The binder covered a patch on a bacterial transcriptional repressor where two helical stretches lie beside exposed loops. Threonines, serines, isoleucines and a glycine and proline make up much of this surface, and several arginines give it a largely positive character.

Target sequence: MTESRPSTSPSPHVHRTASERLRRDGQRYTTSRRILVELLESADRPLTIPEMLSRRDGIPQSSAYRNLAVLERAGVVDRVLATDEFTRYELAEDLTEHHHHMICTDCGSVADFVMTPAAERRLDDAAAAIAEAAGFRISGHRFDLLGLCGACTERGA

The starting design was a helical minibinder of 83 residues, which faced the patch mainly with its second and third helices.

Starting sequence: SKYKAKSIDELIELLERLESKASPENRELIEFLKLAAEDAAEGDVQDVIDIFKGLKSKPASKEMKELIEFSKKFIFKYLKENQ

Computed backbone of the complex, before any changes:
């Protein structure tokens, strides 16, 4: 029912959309911003800033922090909350496949997974029933699995 | 010199044109020059210094060394004038 999100090369439509969103926010799609988008598109999981900097040598740390904030405000990237204190980033949901996260409660690692359409519908139906009972209008959901990753399971955590 | 730019934006445009025609190794060097120009435009002097320190250690053809030197002179002149 689940599978990891595949890592692919950057696509022209992601860059075009990022450029348009930045322009609407009064910003340019600079080299720094394009490099960060490429790193996030090619990644197989959400990345922390240190992880992004380790994958591309020579990017100044202050530049990465500044440009991720611009990209987030423009709706090009999203922050991913995990059980540790480190913020992770990924491309905005509508620039990639709808997916969810598995979060290791021991080491804080985050992995993507995609549900089948049938499983997603069951989740949506359950959420709708809960919301109706509460008089709550749904605009979306986040569905995280919390547990232990393979490495932590093997370690006996 | 065989390179000309009147503004930081014109330097970025020149670097973009050169990048589109460059080999993969030269593209990486040109990307660092564009990062330095962009950081200079934001007033991030220390980031510019750090980028050029990193470039000193990278191998480059004579032609790329000329582009690096032109860009460096332009960018540091820009930073001086815009402090």
């Amino acid at each position: 029912m689940t599978e990891s999100r595949p890592s692919t090369s950057p696509s022209p439509h992601v860059h075009r959309t990022a450029s348009e969103r930045l322009r609407r926010d009064g910003q340019r799609y600079t080299t720094s911003r394009r490099i960060l988008v490429e790193l996030l598109e090619s990644a197989d999981r959400p990345l922390t800033i240190p992880e992004m900097l380790s994958r591309r040598d020579g990017i100044p740390q202050s530049s990465a922090y500044r440009n991720l904030a611009v990209l987030e405000r423009a709706g090009v990237v999203d922050r991913v909350l995990a059980t540790d204190e480190f913020t992770r980033y990924e491309l905005a949901e509508d620039l990639t496949e709808h997916h969810h996260h598995m979060i290791c409660t021991d080491c804080g690692s985050v992995a993507d997974f995609v549900m089948t359409p049938a499983a997603e519908r069951r989740l949506d139906d359950a959420a709708a029933a809960i919301a109706e009972a509460a008089g709550f209008r749904i605009s979306g959901h986040r569905f995280d699995l919390l547990g232990l990753c393979g490495a932590c399971t093997e370690r006996g955590a | 010199s065989k390179y000309k730019a009147k503004s930081i934006d014109e330097l970025i445009e020149l670097l973009e044109r050169l990048e589109s025609k460059a080999s993969p190794e030269n593209r990486e060097l040109i990307e660092f020059l564009k990062l330095a120009a962009e950081d200079a435009a934001e007033g991030d002097v220390q980031d510019v210094i750090d980028i050029f320190k990193g470039l000193k250690s990278k191998p480059a053809s004579k032609e790329m060394k000329e582009l690096i030197e032109f860009s460096k002179k332009f960018i540091f002149k820009y930073l001086k004038e815009n402090q």

All structures and outcomes here were computed by a prediction model, and real binding may differ. Each trial was made on the running best and compared with it.

## Trial 1: E38Q and D39P

E38Q and D39P, both in helix 2, were together predicted to bind worse than the start, which remained the running best. The binder's Glu38 had rested against target Thr30 and Thr31, hydrogen bonding to Thr31 and to the backbone of Thr31 and Ser32, while its Asp39 had formed a salt bridge with target Arg66. The variant could not be placed reliably. Lost charge or a proline disturbing the helix could each have been responsible.

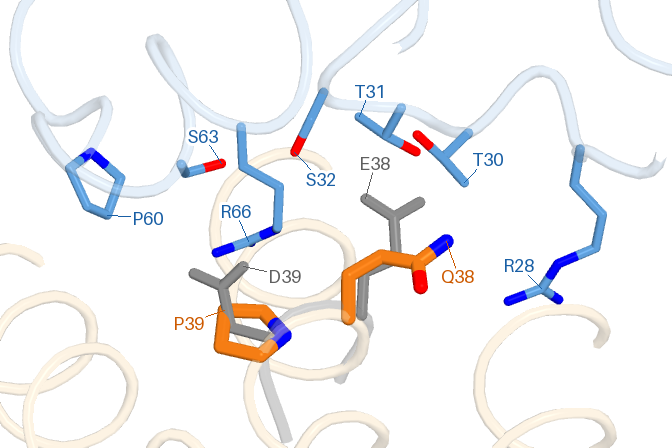
E38Q and D39P laid onto the earlier pose near target Thr31, Ser32 and Arg66, with old side chains in gray, new ones in orange and target residues in blue. In every panel, a dashed line is a polar contact in that particular model; the discussion ignores those that don't recur across predictions.

## Trial 2: K34H

K34H, also in helix 2, was expected to hurt and was dropped. The lysine had packed against target Thr31, with its charge close to that of target Arg34. A mostly neutral histidine might have eased that repulsion, yet the model found no dependable pose, and the contacts did not explain why.

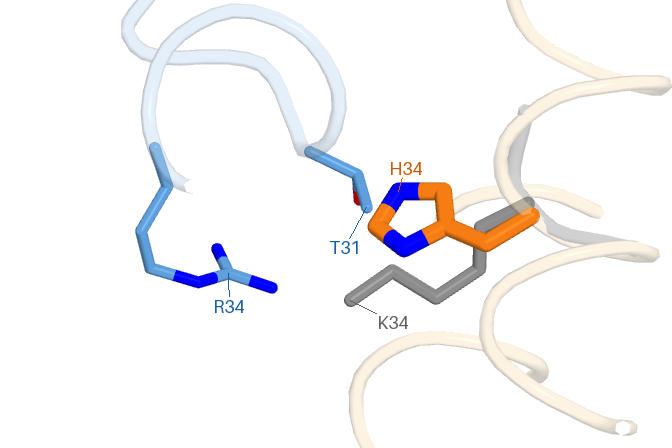
K34H laid onto the earlier pose, beside target Thr31 and Arg34.

## Trial 3: E31I

With E31I in helix 2, the design was predicted to bind better and became the running best. The glutamate's salt bridge to target Arg56 gave way to an isoleucine that only grazed target Thr31, Ile35 and Arg56. The binder's Glu28 now paired with Arg56, and its Lys34 no longer sat close to target Arg34. Position 31 could probably afford to turn nonpolar because a neighbor took over the arginine.

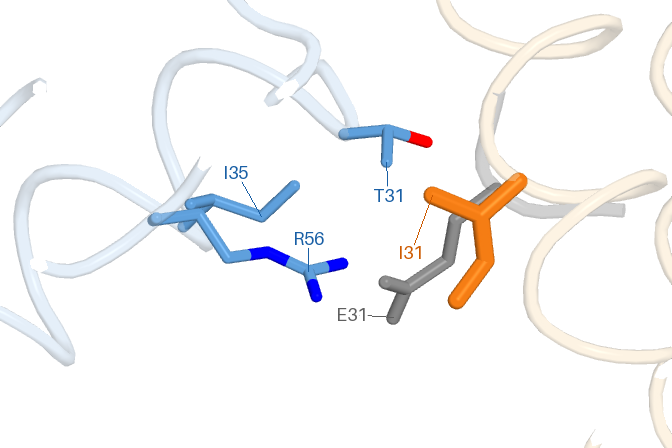
E31I with target Thr31, Ile35 and Arg56.

## Trial 4: L35F and D39I

The helix 2 pair L35F and D39I was predicted to destabilize the complex and was not kept. Binder Leu35 had lain against target Thr31 and Ser32, and binder Asp39 had paired with target Arg66. No convincing arrangement emerged for the variant. The ring may have crowded the interface, and isoleucine cannot make a salt bridge, but the effects were not separated.

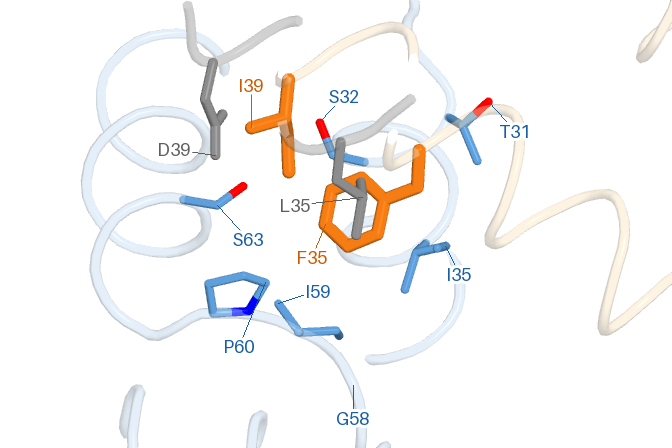
L35F and D39I among target Thr31, Ser32, Ile35, Pro60 and Ser63.

## Trial 5: Q46E and D47E

Q46E with D47E, early in helix 3, was inferior by the score and was set aside. Binder Gln46 had made no steady contact, whereas Asp47 had touched the target's Pro60 and Ser63, hydrogen bonded to its Ser62 and paired with its Arg66. The new pose was uncertain. A longer side chain at 47 might have misplaced the carboxylate, although the added charge at 46 could also have mattered.

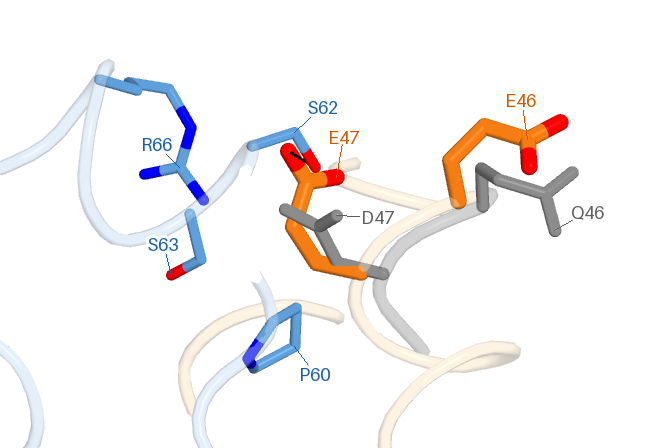
Q46E and D47E with target Pro60, Ser62, Ser63 and Arg66.

## Trial 6: E38L

E38L was predicted to bind far worse, leaving the running best unchanged. A leucine side chain cannot replace the glutamate's hydrogen bonds to target Thr31 and Ser32, and the binder no longer docked convincingly. Carboxylates suit the exposed backbone amides at the start of a helix, which is probably what this part of the target offered.

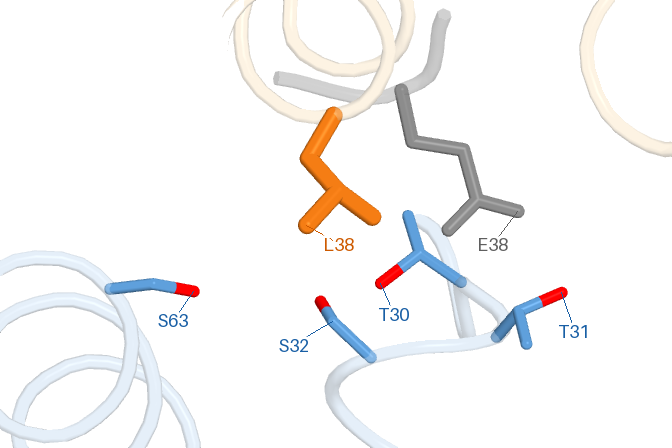
E38L beside target Thr30, Thr31, Ser32 and Ser63.

## Trial 7: E42L

E42L, at the end of helix 2, was expected to hurt and was not carried forward. The glutamate had formed a salt bridge with target Arg33, which the leucine merely brushed. The binder appeared to have surrendered a charge pair for very little packing.

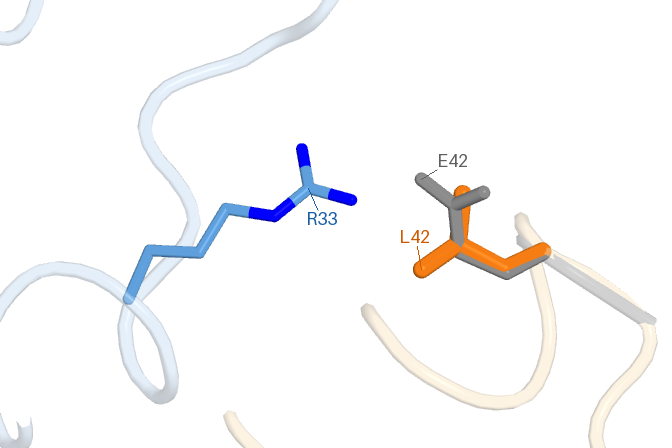
E42L and target Arg33, with the old binder laid onto the new pose.

## Trial 8: I12R

The helix 1 mutation I12R was predicted to destabilize the complex and was discarded. The isoleucine had made only glancing contact with target Arg28, too little to explain why the variant lacked a reliable pose. An arginine here may have repelled Arg28 or disturbed the binder's own packing.

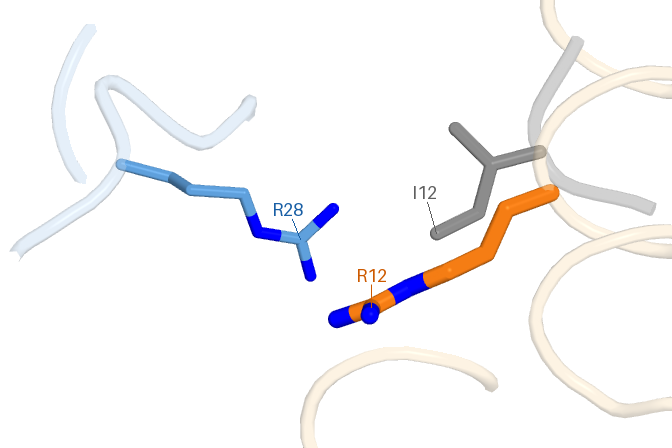
I12R near target Arg28.

## Trial 9: D47Q

D47Q was far inferior by the score, so the aspartate stayed in helix 3. It had linked target Ser62 and Arg66 while lying against Pro60 and Ser63, and without it the binder's placement was uncertain. Glutamine can hydrogen bond, but it is longer and uncharged. Together with trial 5, this suggested that a short acid suited the site.

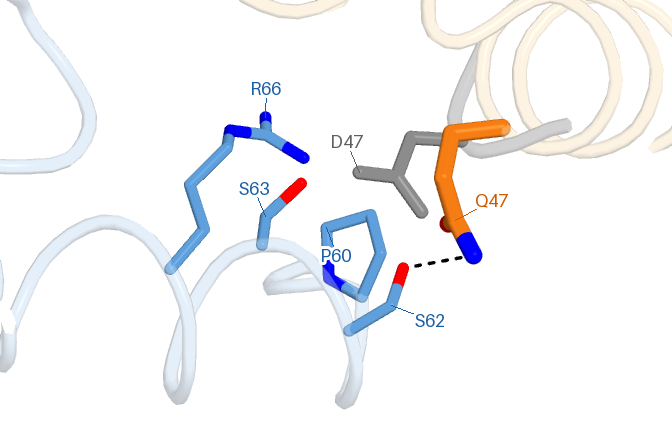
D47Q with target Pro60, Ser62, Ser63 and Arg66.

## Trial 10: I51V

I51V, in helix 3, was predicted to stabilize the complex and joined the running best. Valine packed against target Pro60 as isoleucine had. In addition, binder Asp50 reached Pro60 and binder Leu35 reached target Gly58, although binder Glu38 lost its hydrogen bond to the backbone of target Ser32. The smaller side chain may have let the binder settle closer to the target's loop.

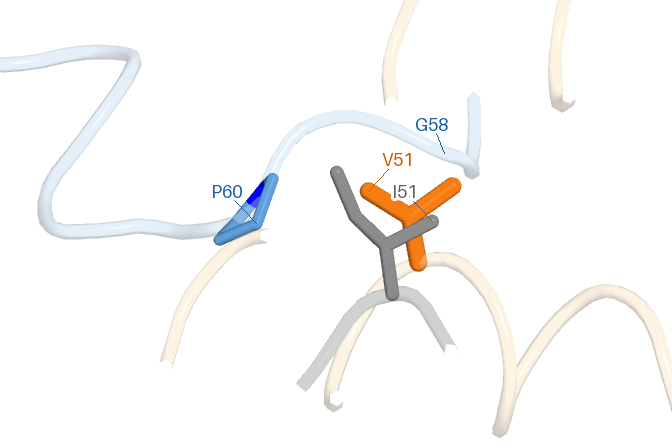
I51V beside target Gly58 and Pro60.

## Trial 11: D47T and D50M

Combining D47T and D50M in helix 3 gave a design predicted to bind far worse, and neither was retained. Both aspartates had touched target Pro60, and Asp47 had also engaged target Ser62 and Arg66. No trustworthy pose remained. Losing the acid at 47 was a likely cause given trial 9, but the methionine was never tested alone.

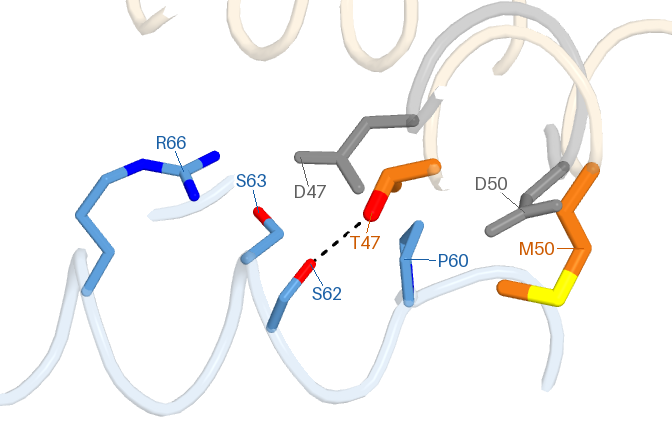
D47T and D50M with target Pro60, Ser62, Ser63 and Arg66.

## Trial 12: L35H

L35H was expected to hurt greatly, and leucine stayed. From the middle of helix 2 it had contacted target Thr31, Ser32, Ile35 and Gly58, spanning helix and loop. The histidine variant could not be positioned with confidence, perhaps because a flat, polar ring fitted poorly where an aliphatic side chain had been.

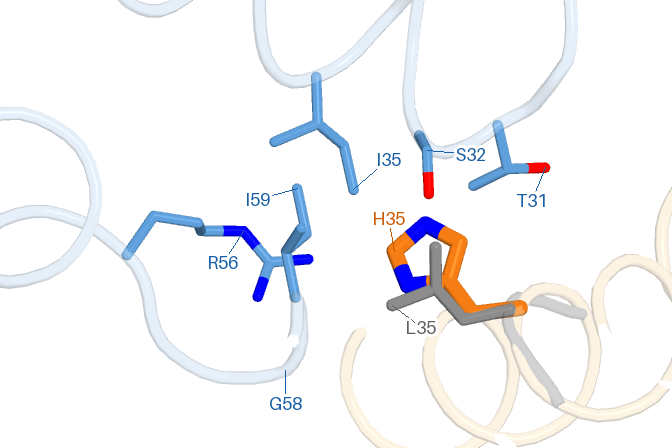
L35H laid onto the earlier pose, among target Thr31, Ser32, Ile35 and Gly58.

## Trial 13: E28D and I31K

E28D and I31K, in helix 2, were predicted to destabilize the complex severely and were dropped. Binder Glu28 had paired with target Arg56 while lying near the like charge of Asp57, and binder Ile31 had lightly touched target Thr31, Ile35 and Arg56. The variant's pose was unresolved. Aspartate may have fallen short of the arginine, lysine may have repelled it, or both.

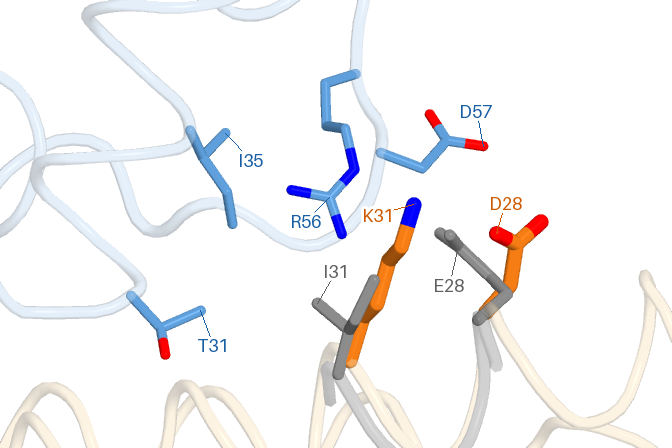
E28D and I31K with target Thr31, Ile35, Arg56 and Asp57.

## Trial 14: F32Y

F32Y, in helix 2, was predicted to bind about as well as the running best, which kept its phenylalanine. Either ring lay against target Asp57 and Gly58, and the tyrosine added a hydrogen bond to Asp57. That bond may only have repaid the cost of taking the polar groups away from water.

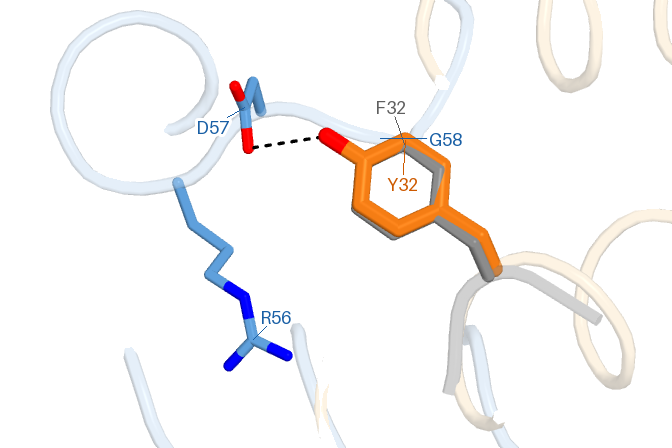
F32Y beside target Arg56, Asp57 and Gly58.

## Trial 15: L35I and D44Q

L35I in helix 2 and D44Q in the following loop were together superior by the score, and both were carried forward. Of the leucine's contacts, the isoleucine kept only target Thr31. The glutamine replaced a salt bridge to target Arg66 with a hydrogen bond and packing. Binder Glu28 was no longer near the like charge of target Asp57, though binder Phe32 also lost its packing on that residue. Reduced repulsion may have contributed, but neither mutation could be credited alone.

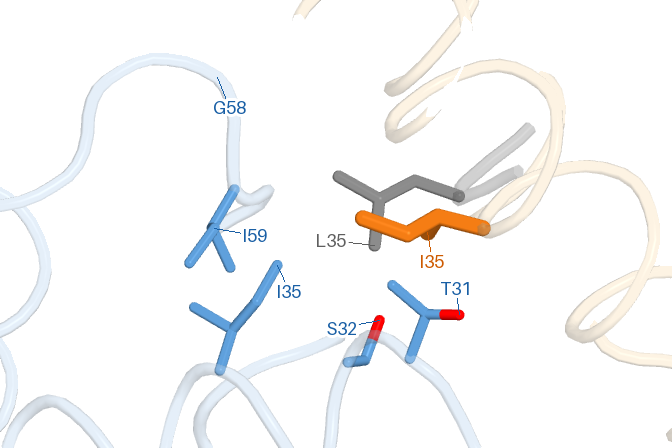
L35I among target Thr31, Ser32, Ile35, Gly58 and Ile59.

## Trial 16: K34S and D50I

K34S in helix 2 with D50I in helix 3 was expected to help, and this variant became the running best. The serine still touched target Thr31, and the isoleucine target Pro60. Binder Glu19 gained a salt bridge to target Arg34, and binder Ile31 packed more fully against target Thr31 and Ile35. Meanwhile, the binder's own Ile35 left target Thr31, and its Asp47 left target Ser63. Removing the lysine plausibly made room for Arg34, and a nonpolar side chain should suit a proline ring, but their shares were unknown.

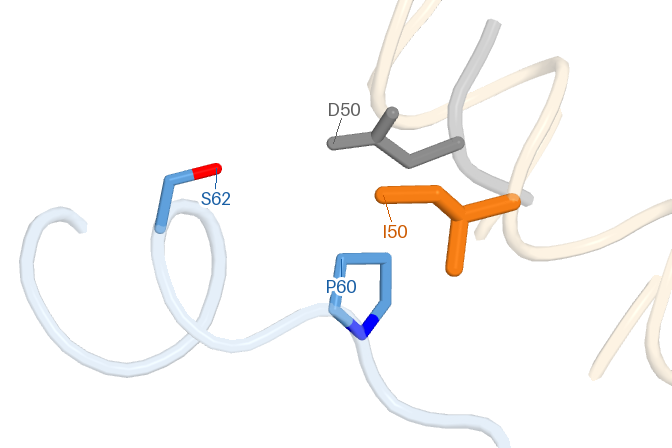
D50I beside target Pro60 and Ser62.

## Trial 17: E19L and I31F

With E19L in helix 1 and I31F in helix 2, the design was predicted to bind worse and was not kept. The leucine gave up the salt bridge to target Arg34 and only skimmed Thr31. The phenylalanine kept contact with target Thr31 and Ile35 and added Arg56. Binder Ile35 regained target Thr31, while binder Phe32 lost a contact with target Asp57 that had reappeared in the running best. The lost charge pair may have outweighed the extra packing, or the ring itself may have been too bulky.

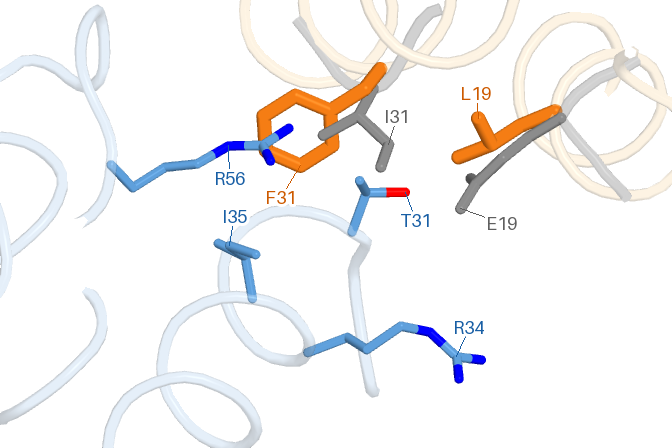
E19L and I31F with target Thr31, Arg34, Ile35 and Arg56.

## The final design and what the predictions favored

The best design overall came from trial 16. It carried E31I, K34S, L35I, D44Q, D50I and I51V, had a confidently modelled interface, and was predicted to bind far better than the start.

Final sequence: SKYKAKSIDELIELLERLESKASPENRELIIFLSIAAEDAAEGQVQDVIIVFKGLKSKPASKEMKELIEFSKKFIFKYLKENQ

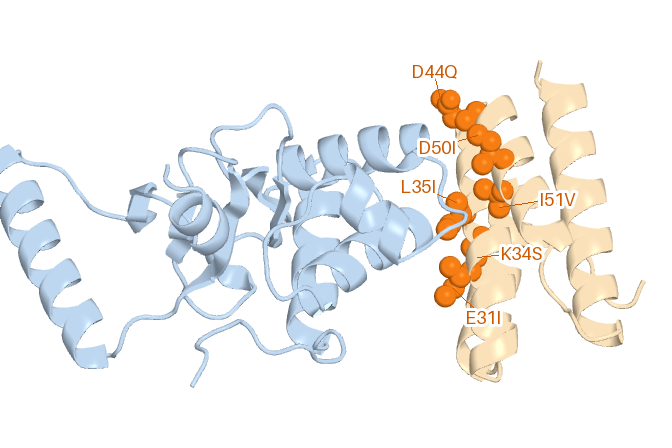
The whole final complex, with the target in pale blue, the binder in pale orange and the side chains that differ from the start as orange spheres.

The predictions favored acidic anchors at binder positions 38 and 47: a glutamate for the backbone of target Thr31 and Ser32, and an aspartate for target Ser62 and Arg66. Further acids met the target's arginines, with binder Glu19 facing Arg34, Glu28 facing Arg56, Asp39 facing Arg66, and Glu42 facing Arg33 and Arg66. A neutral glutamine was accommodated at binder position 44.

Between these charges, the predictions favored modest aliphatic side chains: isoleucine at binder position 31 and leucine or isoleucine at 35 against the target helix beginning at Thr31, and isoleucine at 50 and valine at 51 against target Pro60. Phenylalanine and tyrosine served equally at binder position 32, and serine fitted at 34, although the changes kept at 34, 35, 44 and 50 were tested only in pairs. The predictions argued against removing the acids at 38, 42 and 47, against histidine at 34 or 35, and against arginine at 12. Less certainly, since the evidence came from paired mutations, they also disfavored replacing binder Glu19 or Asp39, shortening Glu28, lengthening Asp47, or putting lysine at 31 or phenylalanine at 31 or 35.